# Side-chain chemistry at a nanobody interface with ImpC

The site on ImpC, a protein from Enterobacterales, poses a mixed chemical problem. Its helices and strands present aliphatic and aromatic side chains, with lysines and acidic residues close by. A binder has to cover the nonpolar surface without stripping water from charged groups that it cannot pair. Here, variants of a nanobody are each compared with the parent, the best design up to that point. Nothing was tested in an assay: all structures and all effects on binding are a model's predictions.

Target sequence: MLRINVCFDASKKVPAKIQQALRAEIEKEILSNYERGVVSVGKGSSAEVSISGVDDDEKKVIMQKLEDIWQSDSWLP

Starting nanobody: EVQLVESGGGLVQPGRSLTLSCAASGFTGKITDGGWYRQAPGKQRELVAAIILTFTDYADSVKGRFTISRDNAKNSIYLQMNSLRPEDTALYYCAIEKGFLGVQDDGEKYLYWGQGTQVTVSS

A model of the two together, with the target as the first chain:
Amino acid sequence: MLRINVCFDASKKVPAKIQQALRAEIEKEILSNYERGVVSVGKGSSAEVSISGVDDDEKKVIMQKLEDIWQSDSWLP
Amino acid sequence: EVQLVESGGGLVQPGRSLTLSCAASGFTGKITDGGWYRQAPGKQRELVAAIILTFTDYADSVKGRFTISRDNAKNSIYLQMNSLRPEDTALYYCAIEKGFLGVQDDGEKYLYWGQGTQVTVSS
Repeated sequence: MLRINVCFDASKKVPAKIQQALRAEIEKEILSNYERGVVSVGKGSSAEVSISGVDDDEKKVIMQKLEDIWQSDSWLP
Repeated sequence: EVQLVESGGGLVQPGRSLTLSCAASGFTGKITDGGWYRQAPGKQRELVAAIILTFTDYADSVKGRFTISRDNAKNSIYLQMNSLRPEDTALYYCAIEKGFLGVQDDGEKYLYWGQGTQVTVSS
């Protein structure tokens, strides 16, 4: 089961609606390619990304997709 | 190698303005996330202004006076500081993140810092 955890740095005050939009975009663009997967997006003491439930080669592919989403503005509300 | 070069600091009288610039050399791709931080003697470094994607946020003490902006054509971020006060005196640092939330595919942080530019507000 693919698991993607995204943690924003709470000190940077990223709006909740941006966090919700990011979760939805990851579900649409990444999780849709997997039979079973979950994503969580939240806040914590530092920015963090973890990807589990796939091998290292697939992890790199997913990380690149995350970077592509972040650099685009098509998912922003 | 990515290097951040800050400029625009100086000594100014209260009520005046300064524009800080932070130029990123060796940076590939567009700057999506960045910020300005400051540290006064004996205090912890604090976030002054952040730009994340299309959003900006500011410390309460600078809202309405300071404006962060980004110009990706120049690989730069800026801080316009208006109505300066003595309590704004600090060493100002820019920071720029690369990748997704400043993280690489192996989980390592890609956060770059400038060396800082001094702003002193005194009569």

Residues are numbered sequentially along each chain, not by an antibody scheme. In the starting complex, all three binding loops (CDR1, CDR2 and CDR3) meet at target W70, which is contacted by binder T32, D33, I52, L53, F100 and L101.

## CDR3 and the neighboring CDR2 contacts

Trial 1 makes the CDR3 changes G99D/K109S, and predicted affinity falls. In the parent, G99 lightly brushes target E67 and W70, while K109 donates a hydrogen bond to the backbone of target A47. The variant cannot be placed reliably. An aspartate near E67 may be repelled, and serine may be too short to reach A47, but the two effects are not separated.

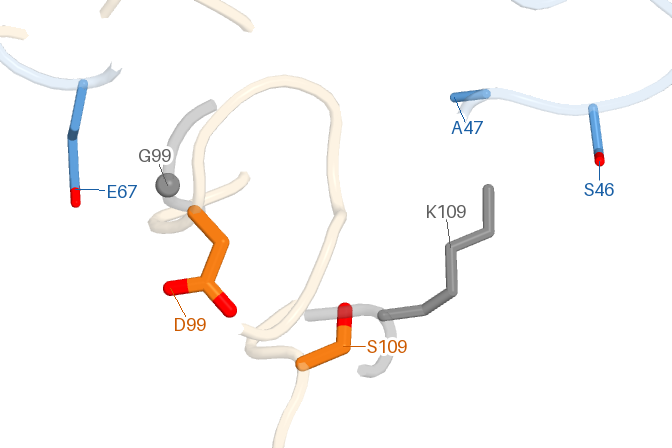
G99D/K109S beside target S46, A47 and E67, with old side chains in gray, new ones in orange and target residues in blue. Throughout, dashed lines are the polar contacts of just the one model drawn; the description keeps to bonds found in a majority of the models.

Trial 2, L101I in CDR3, leaves predicted affinity about level. The isoleucine keeps leucine's contacts with target F8 and W70 and adds A47 and V49. Elsewhere, binder D57 gains a salt bridge to target K13 and binder V103 reaches A47, but K109 loses its hydrogen bond. The added contacts bring no net advantage, and the starting design remains the parent.

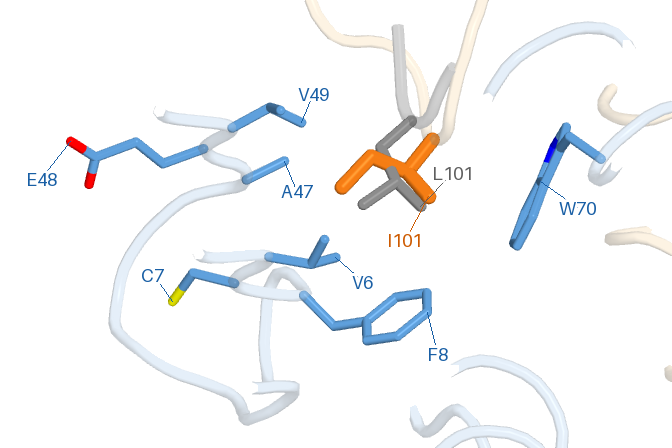
L101I among target F8, A47, V49 and W70.

Trial 3 combines L53Y in CDR2 with D105E in CDR3, for a predicted loss. Binder L53 lies against target W70 and W75, whereas D105 only skims target K60 and M63. The new contacts are uncertain. Tyrosine may be too bulky beside the tryptophans, although the longer acid at 105 could also contribute.

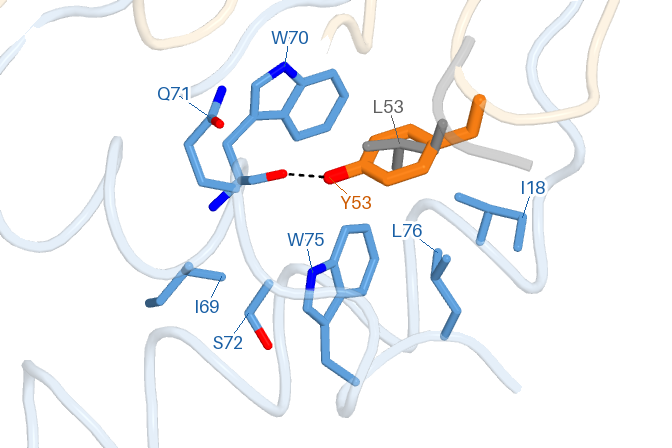
L53Y near target I18, W70, W75 and L76.

In trial 4, D57Y/G99D is expected to hurt binding. The parent's D57, in CDR2, rests against target K13, and tyrosine removes a charge that complements that lysine. No dependable structure emerges for the variant. G99D is shared with trial 1, which casts suspicion on an acid near target E67 without isolating it.

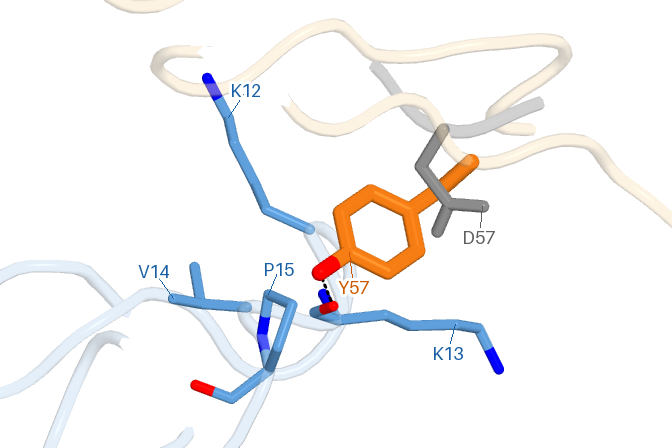
D57Y beside target K12, K13, V14 and P15.

Trial 5 introduces Q104G in CDR3, and predicted affinity rises. Glutamine and glycine both make only marginal contact with target M63, so the contacts do not explain the gain. Glycine may permit a backbone conformation that suits the loop. Q104G is carried forward.

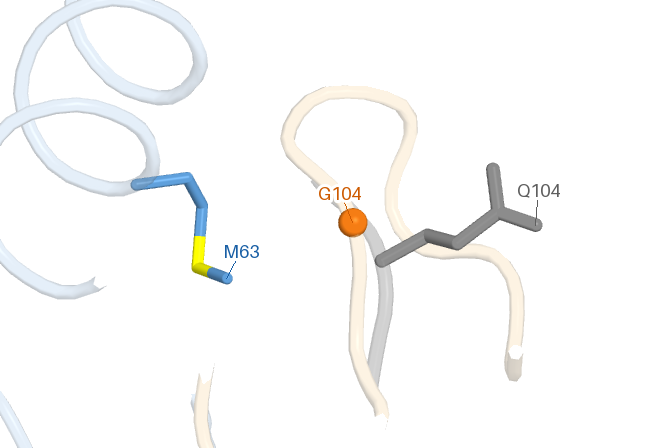
Q104G next to target M63.

## Around the target helix bearing W70 and Q71

Trial 6, K30R/K109E, produces a large predicted loss. In CDR1, the parent's K30 lies along target Q71 and forms backbone-mediated hydrogen bonds with it. The variant has no trustworthy binding geometry. Glutamate at 109 cannot replace lysine as a donor to the backbone of target A47, a plausible cost, though the arginine may add its own.

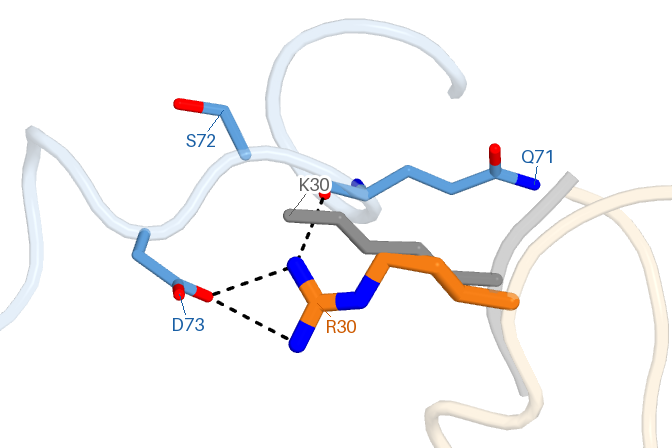
K30R near target Q71, S72 and D73.

Trial 7 pairs two CDR3 changes, L101I/V103L, and is predicted to be tolerated, with no gain. I101 again adds target A47 and V49, while residue 103 moves from target M63 to the strand residues E48 and V49. Binder F100 gains target E67, but the K109 hydrogen bond disappears, as do the contacts of binder F55 with target I18 and binder D105 with target K60. These exchanges appear to cancel, and the parent is retained.

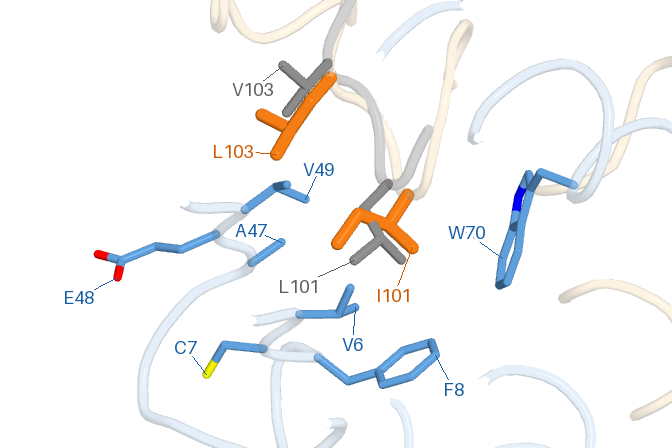
L101I/V103L with target F8, A47, E48, V49 and W70.

For trial 8, G29Q in CDR1 with F55Y in CDR2, the predicted effect is neutral. Where glycine scarcely reaches target Q71, glutamine lies against it and hydrogen bonds to target E67. Tyrosine covers target P15 and I18 as phenylalanine does, and binder D105 leaves target K60. The new hydrogen bond may only repay the cost of displacing water. Neither change is kept.

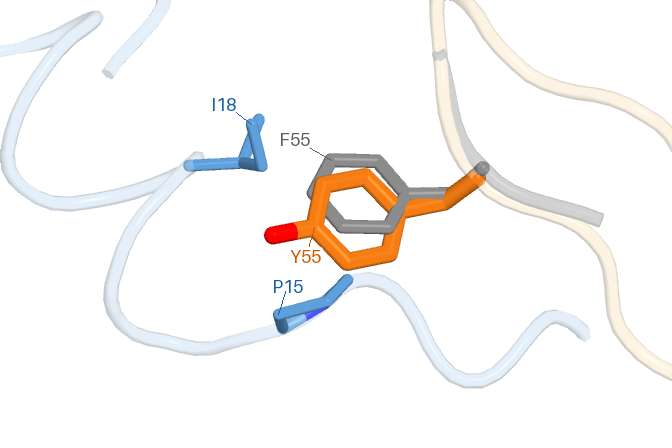
F55Y against target P15 and I18.

Trial 9 makes T32L/G104A, and predicted affinity falls sharply. In CDR1, T32 hydrogen bonds to target W70 and touches both W70 and Q71. Leucine is larger and has no hydroxyl, while alanine would restrict any backbone freedom that G104 provides. Either could matter, and the modelled complex is too uncertain to distinguish them.

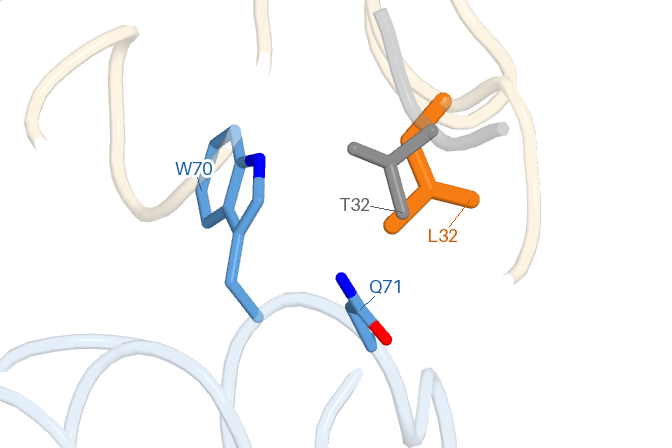
T32L beside target W70 and Q71.

## The hydrophobic pocket and the K12–P15 loop of the target

Trial 10, the single CDR3 change F100I, is predicted to be damaging. Phenylalanine occupies a pocket lined by target V6, L22, V49, L66 and W70, spanning strands and helices. Isoleucine keeps V49, L66 and W70 but loses V6 and L22, and binder D105 slips off target K60. Nonpolar character alone seems insufficient here without the reach of the ring.

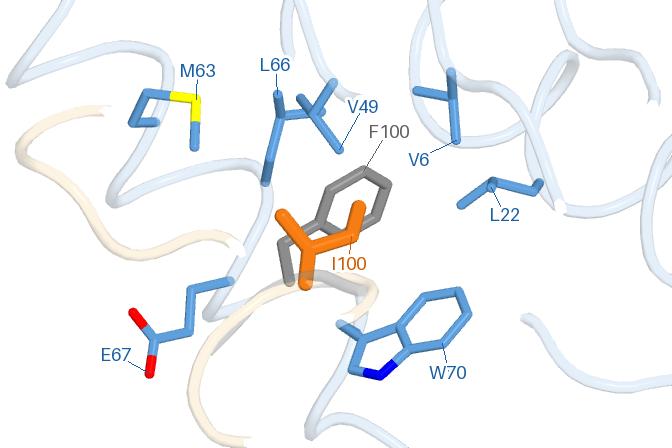
F100I among target V6, L22, V49, L66 and W70.

Trial 11 introduces D33Y/F55L, in CDR1 and CDR2, for a predicted gain. Residue 33 gives up its hydrogen bond and packing with target W70 and instead lies against target K12. L55 preserves the contacts with target P15 and I18. Binder F100 also gains target E67, while binder D105 loses target K60. An aromatic ring can suit a lysine's long aliphatic stem, and leucine appears large enough for the P15 and I18 patch, but neither change can be credited alone. Both pass into the parent, joining Q104G.

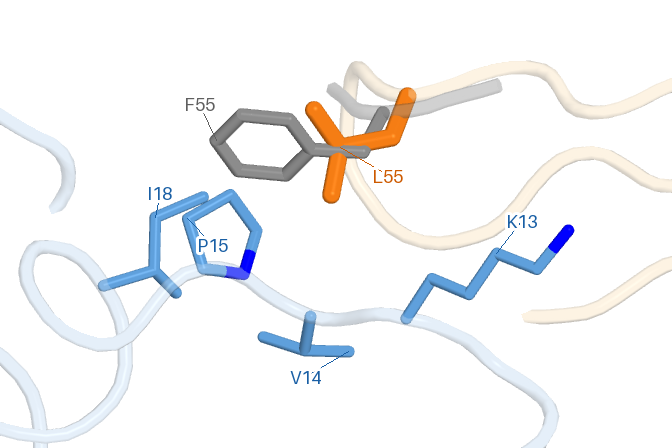
F55L near target K13, V14, P15 and I18.

With Y33F/L55K in trial 12, the predicted effect is negative. F33 still meets target K12, but K55 retains only P15 and lets go of I18. Contacts also lapse between binder I52, D57 and F100 and target W70, K13 and E67, respectively. A positive charge is probably a poor match for a nonpolar patch near target lysines, although the missing tyrosine hydroxyl may matter too.

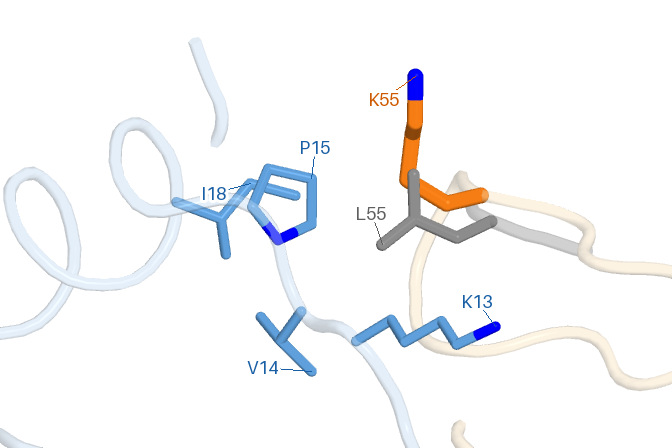
L55K alongside target K13, V14, P15 and I18.

Trial 13, Y33D/L101F, is expected to hurt severely. It removes the ring that meets target K12 and enlarges the CDR3 side chain seated against target F8 and W70. Where the new residues settle is unresolved. Since isoleucine is tolerated at 101 in earlier parents, phenylalanine may exceed the available space, but its cost cannot be separated from that of restoring D33.

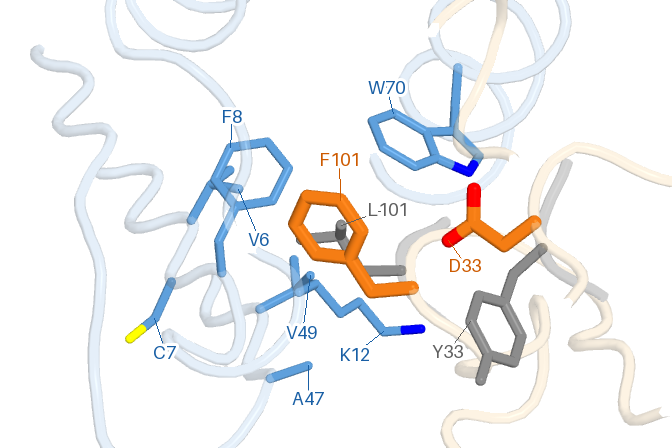
Y33D/L101F with target F8, K12, V49 and W70.

## Polar contacts around the hydrophobic center

Trial 14 tests K30R/K109D and gives a large predicted loss. R30 keeps its packing on target Q71 and the hydrogen bond to that residue's backbone, and adds a salt bridge to target D73, but the bond from its own backbone is gone. D109 has no stable partner in place of target A47. Binder D105 gains target M63, while binder D57 and F100 lose packing with target K13 and L22. As in trial 6, arginine at 30 with an acid at 109 fares badly, and the new salt bridge does not rescue the pair.

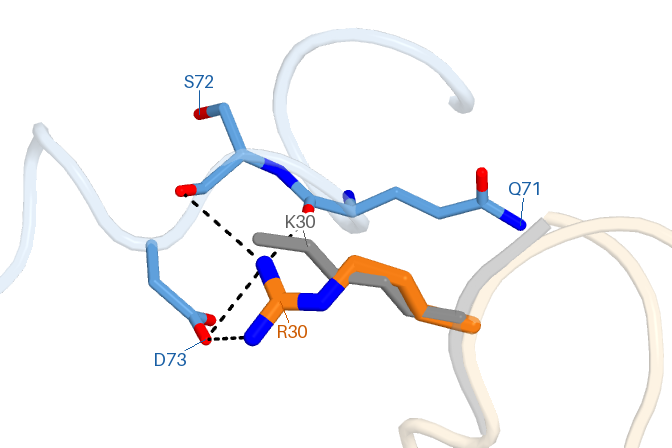
K30R with target Q71, S72 and D73.

In trial 15, Y33D/D57G makes predicted affinity fall steeply. D33 leaves target K12 and recovers its hydrogen bond to W70. Glycine abolishes the packing and salt bridge that D57 makes with target K13 in this parent. The salt bridge from binder E97 to K12 also breaks, and binder F100 loses target E67. Together, the changes appear to loosen the hold on the target's lysine-bearing loop.

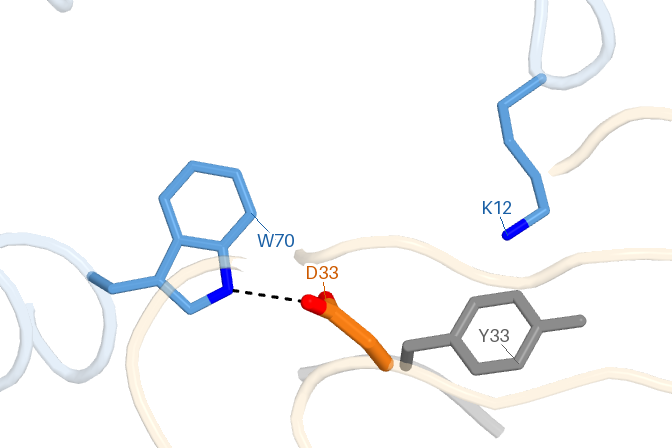
Y33D near target K12 and W70.

## Nonpolar packing by CDR2 and CDR3

Trial 16, I52L in CDR2, leaves predicted affinity essentially unchanged. Leucine keeps target K12 and W70 but no longer touches V14, and binder F100 loses target E67. Those contacts seem dispensable, with either isomer serving at this position. The parent keeps I52.

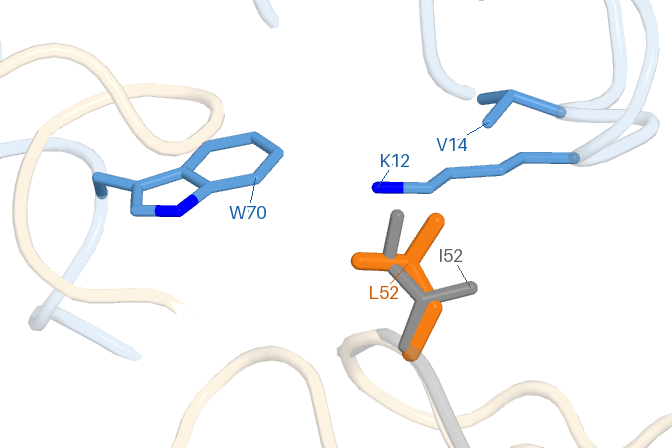
I52L among target K12, V14 and W70.

Trial 17 alters adjacent CDR3 residues, F100V/L101F, and is predicted to be highly damaging. In the parent, F100 reaches target V6 and L22 while L101 covers target F8 and W70. The variant yields no credible bound arrangement. Valine is smaller still than the isoleucine of trial 10 and probably underfills the pocket, and a ring at the next position evidently does not compensate.

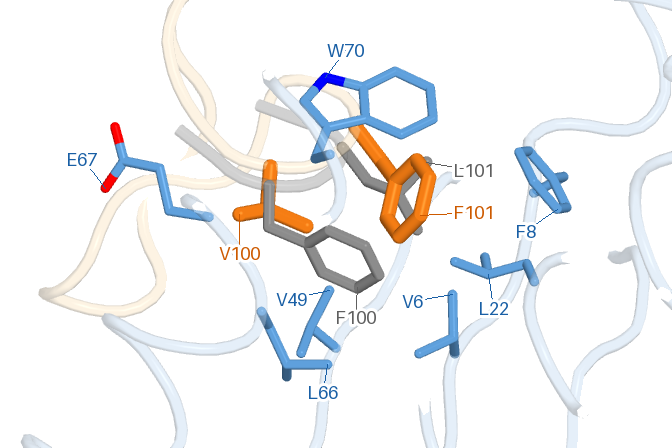
F100V/L101F with target V6, F8, L22, V49, L66 and W70.

Trial 18 makes F100Y alone, and the predicted effect is strongly negative. The only addition is a hydroxyl on the ring that contacts target V6, L22, V49 and L66. With no reliable structure for the variant, the likely explanation is that the hydroxyl crowds these side chains or is buried without a partner. Alongside F100I, this suggests a pocket selective for both shape and nonpolar character.

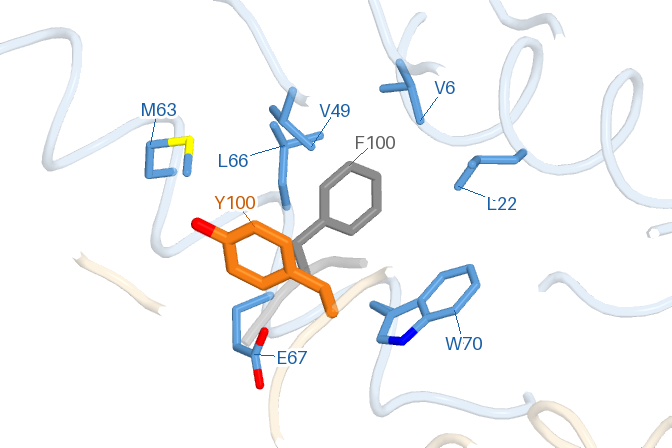
F100Y amid target V6, L22, V49, M63, L66 and W70.

Trial 19 combines I52L/D105M, and predicted affinity rises. L52 again keeps target K12 and W70 and loses V14. In CDR3, aspartate only grazes target K60, M63 and Q64, whereas methionine settles against target I51, K59 and M63. Binder F100 gains M63, binder V103 shifts from M63 to target A47 and E48, and binder D57 loses its packing on target K13 but keeps the salt bridge. Because I52L alone is neutral in the same parent, D105M is the probable source of the gain, its flexible nonpolar chain bridging a target strand and helix. Both changes are kept.

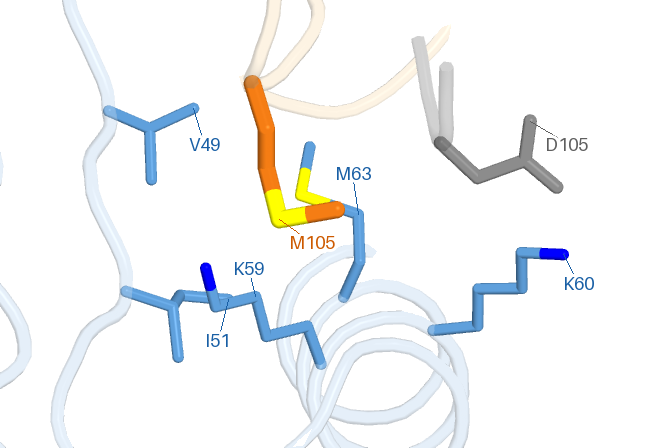
D105M near target I51, K59, K60 and M63, with the previous binder superimposed on the new pose.

## The assembled interface

The best design of the series carries D33Y/I52L/F55L/Q104G/D105M. Its predicted affinity is far above that of the starting nanobody, and its interface is modelled with confidence.

Final nanobody: EVQLVESGGGLVQPGRSLTLSCAASGFTGKITYGGWYRQAPGKQRELVAAILLTLTDYADSVKGRFTISRDNAKNSIYLQMNSLRPEDTALYYCAIEKGFLGVGMDGEKYLYWGQGTQVTVSS

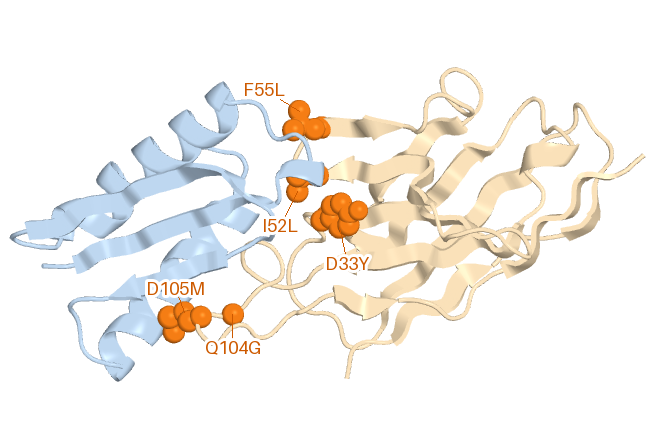
The whole final complex, with the target in pale blue, the binder in pale orange and side chains that differ from the start as orange spheres.

Against this target, the predictions favor a closely fitted nonpolar center around target W70. Binder position 100 has the clearest requirement: phenylalanine, in preference to a shorter aliphatic residue and especially to tyrosine. Leucine and isoleucine both serve at binder positions 52 and 101, with T32 and L53 completing the enclosure of W70. Further along CDR3, the predictions favor glycine at 104 and methionine at 105, which extends the nonpolar contact to target I51 and M63. Tyrosine at 33 and leucine at 55 are favored as a pair, facing target K12 and the P15 and I18 patch.

Around that center, the favored binder keeps E97 and D57 opposite target K12 and K13, and K30 and K109 bonded to the target backbone at Q71 and A47. The changes to avoid here are inferred from paired trials and are individually less certain: acids at 33, 99 or 109, arginine at 30, lysine at 55, loss of the acid at 57, and bulkier residues at 32, 53 or 101. An extra hydrogen bond or salt bridge is not in itself expected to help, and the predictions favor keeping the pocket filled and the target's loop lysines paired.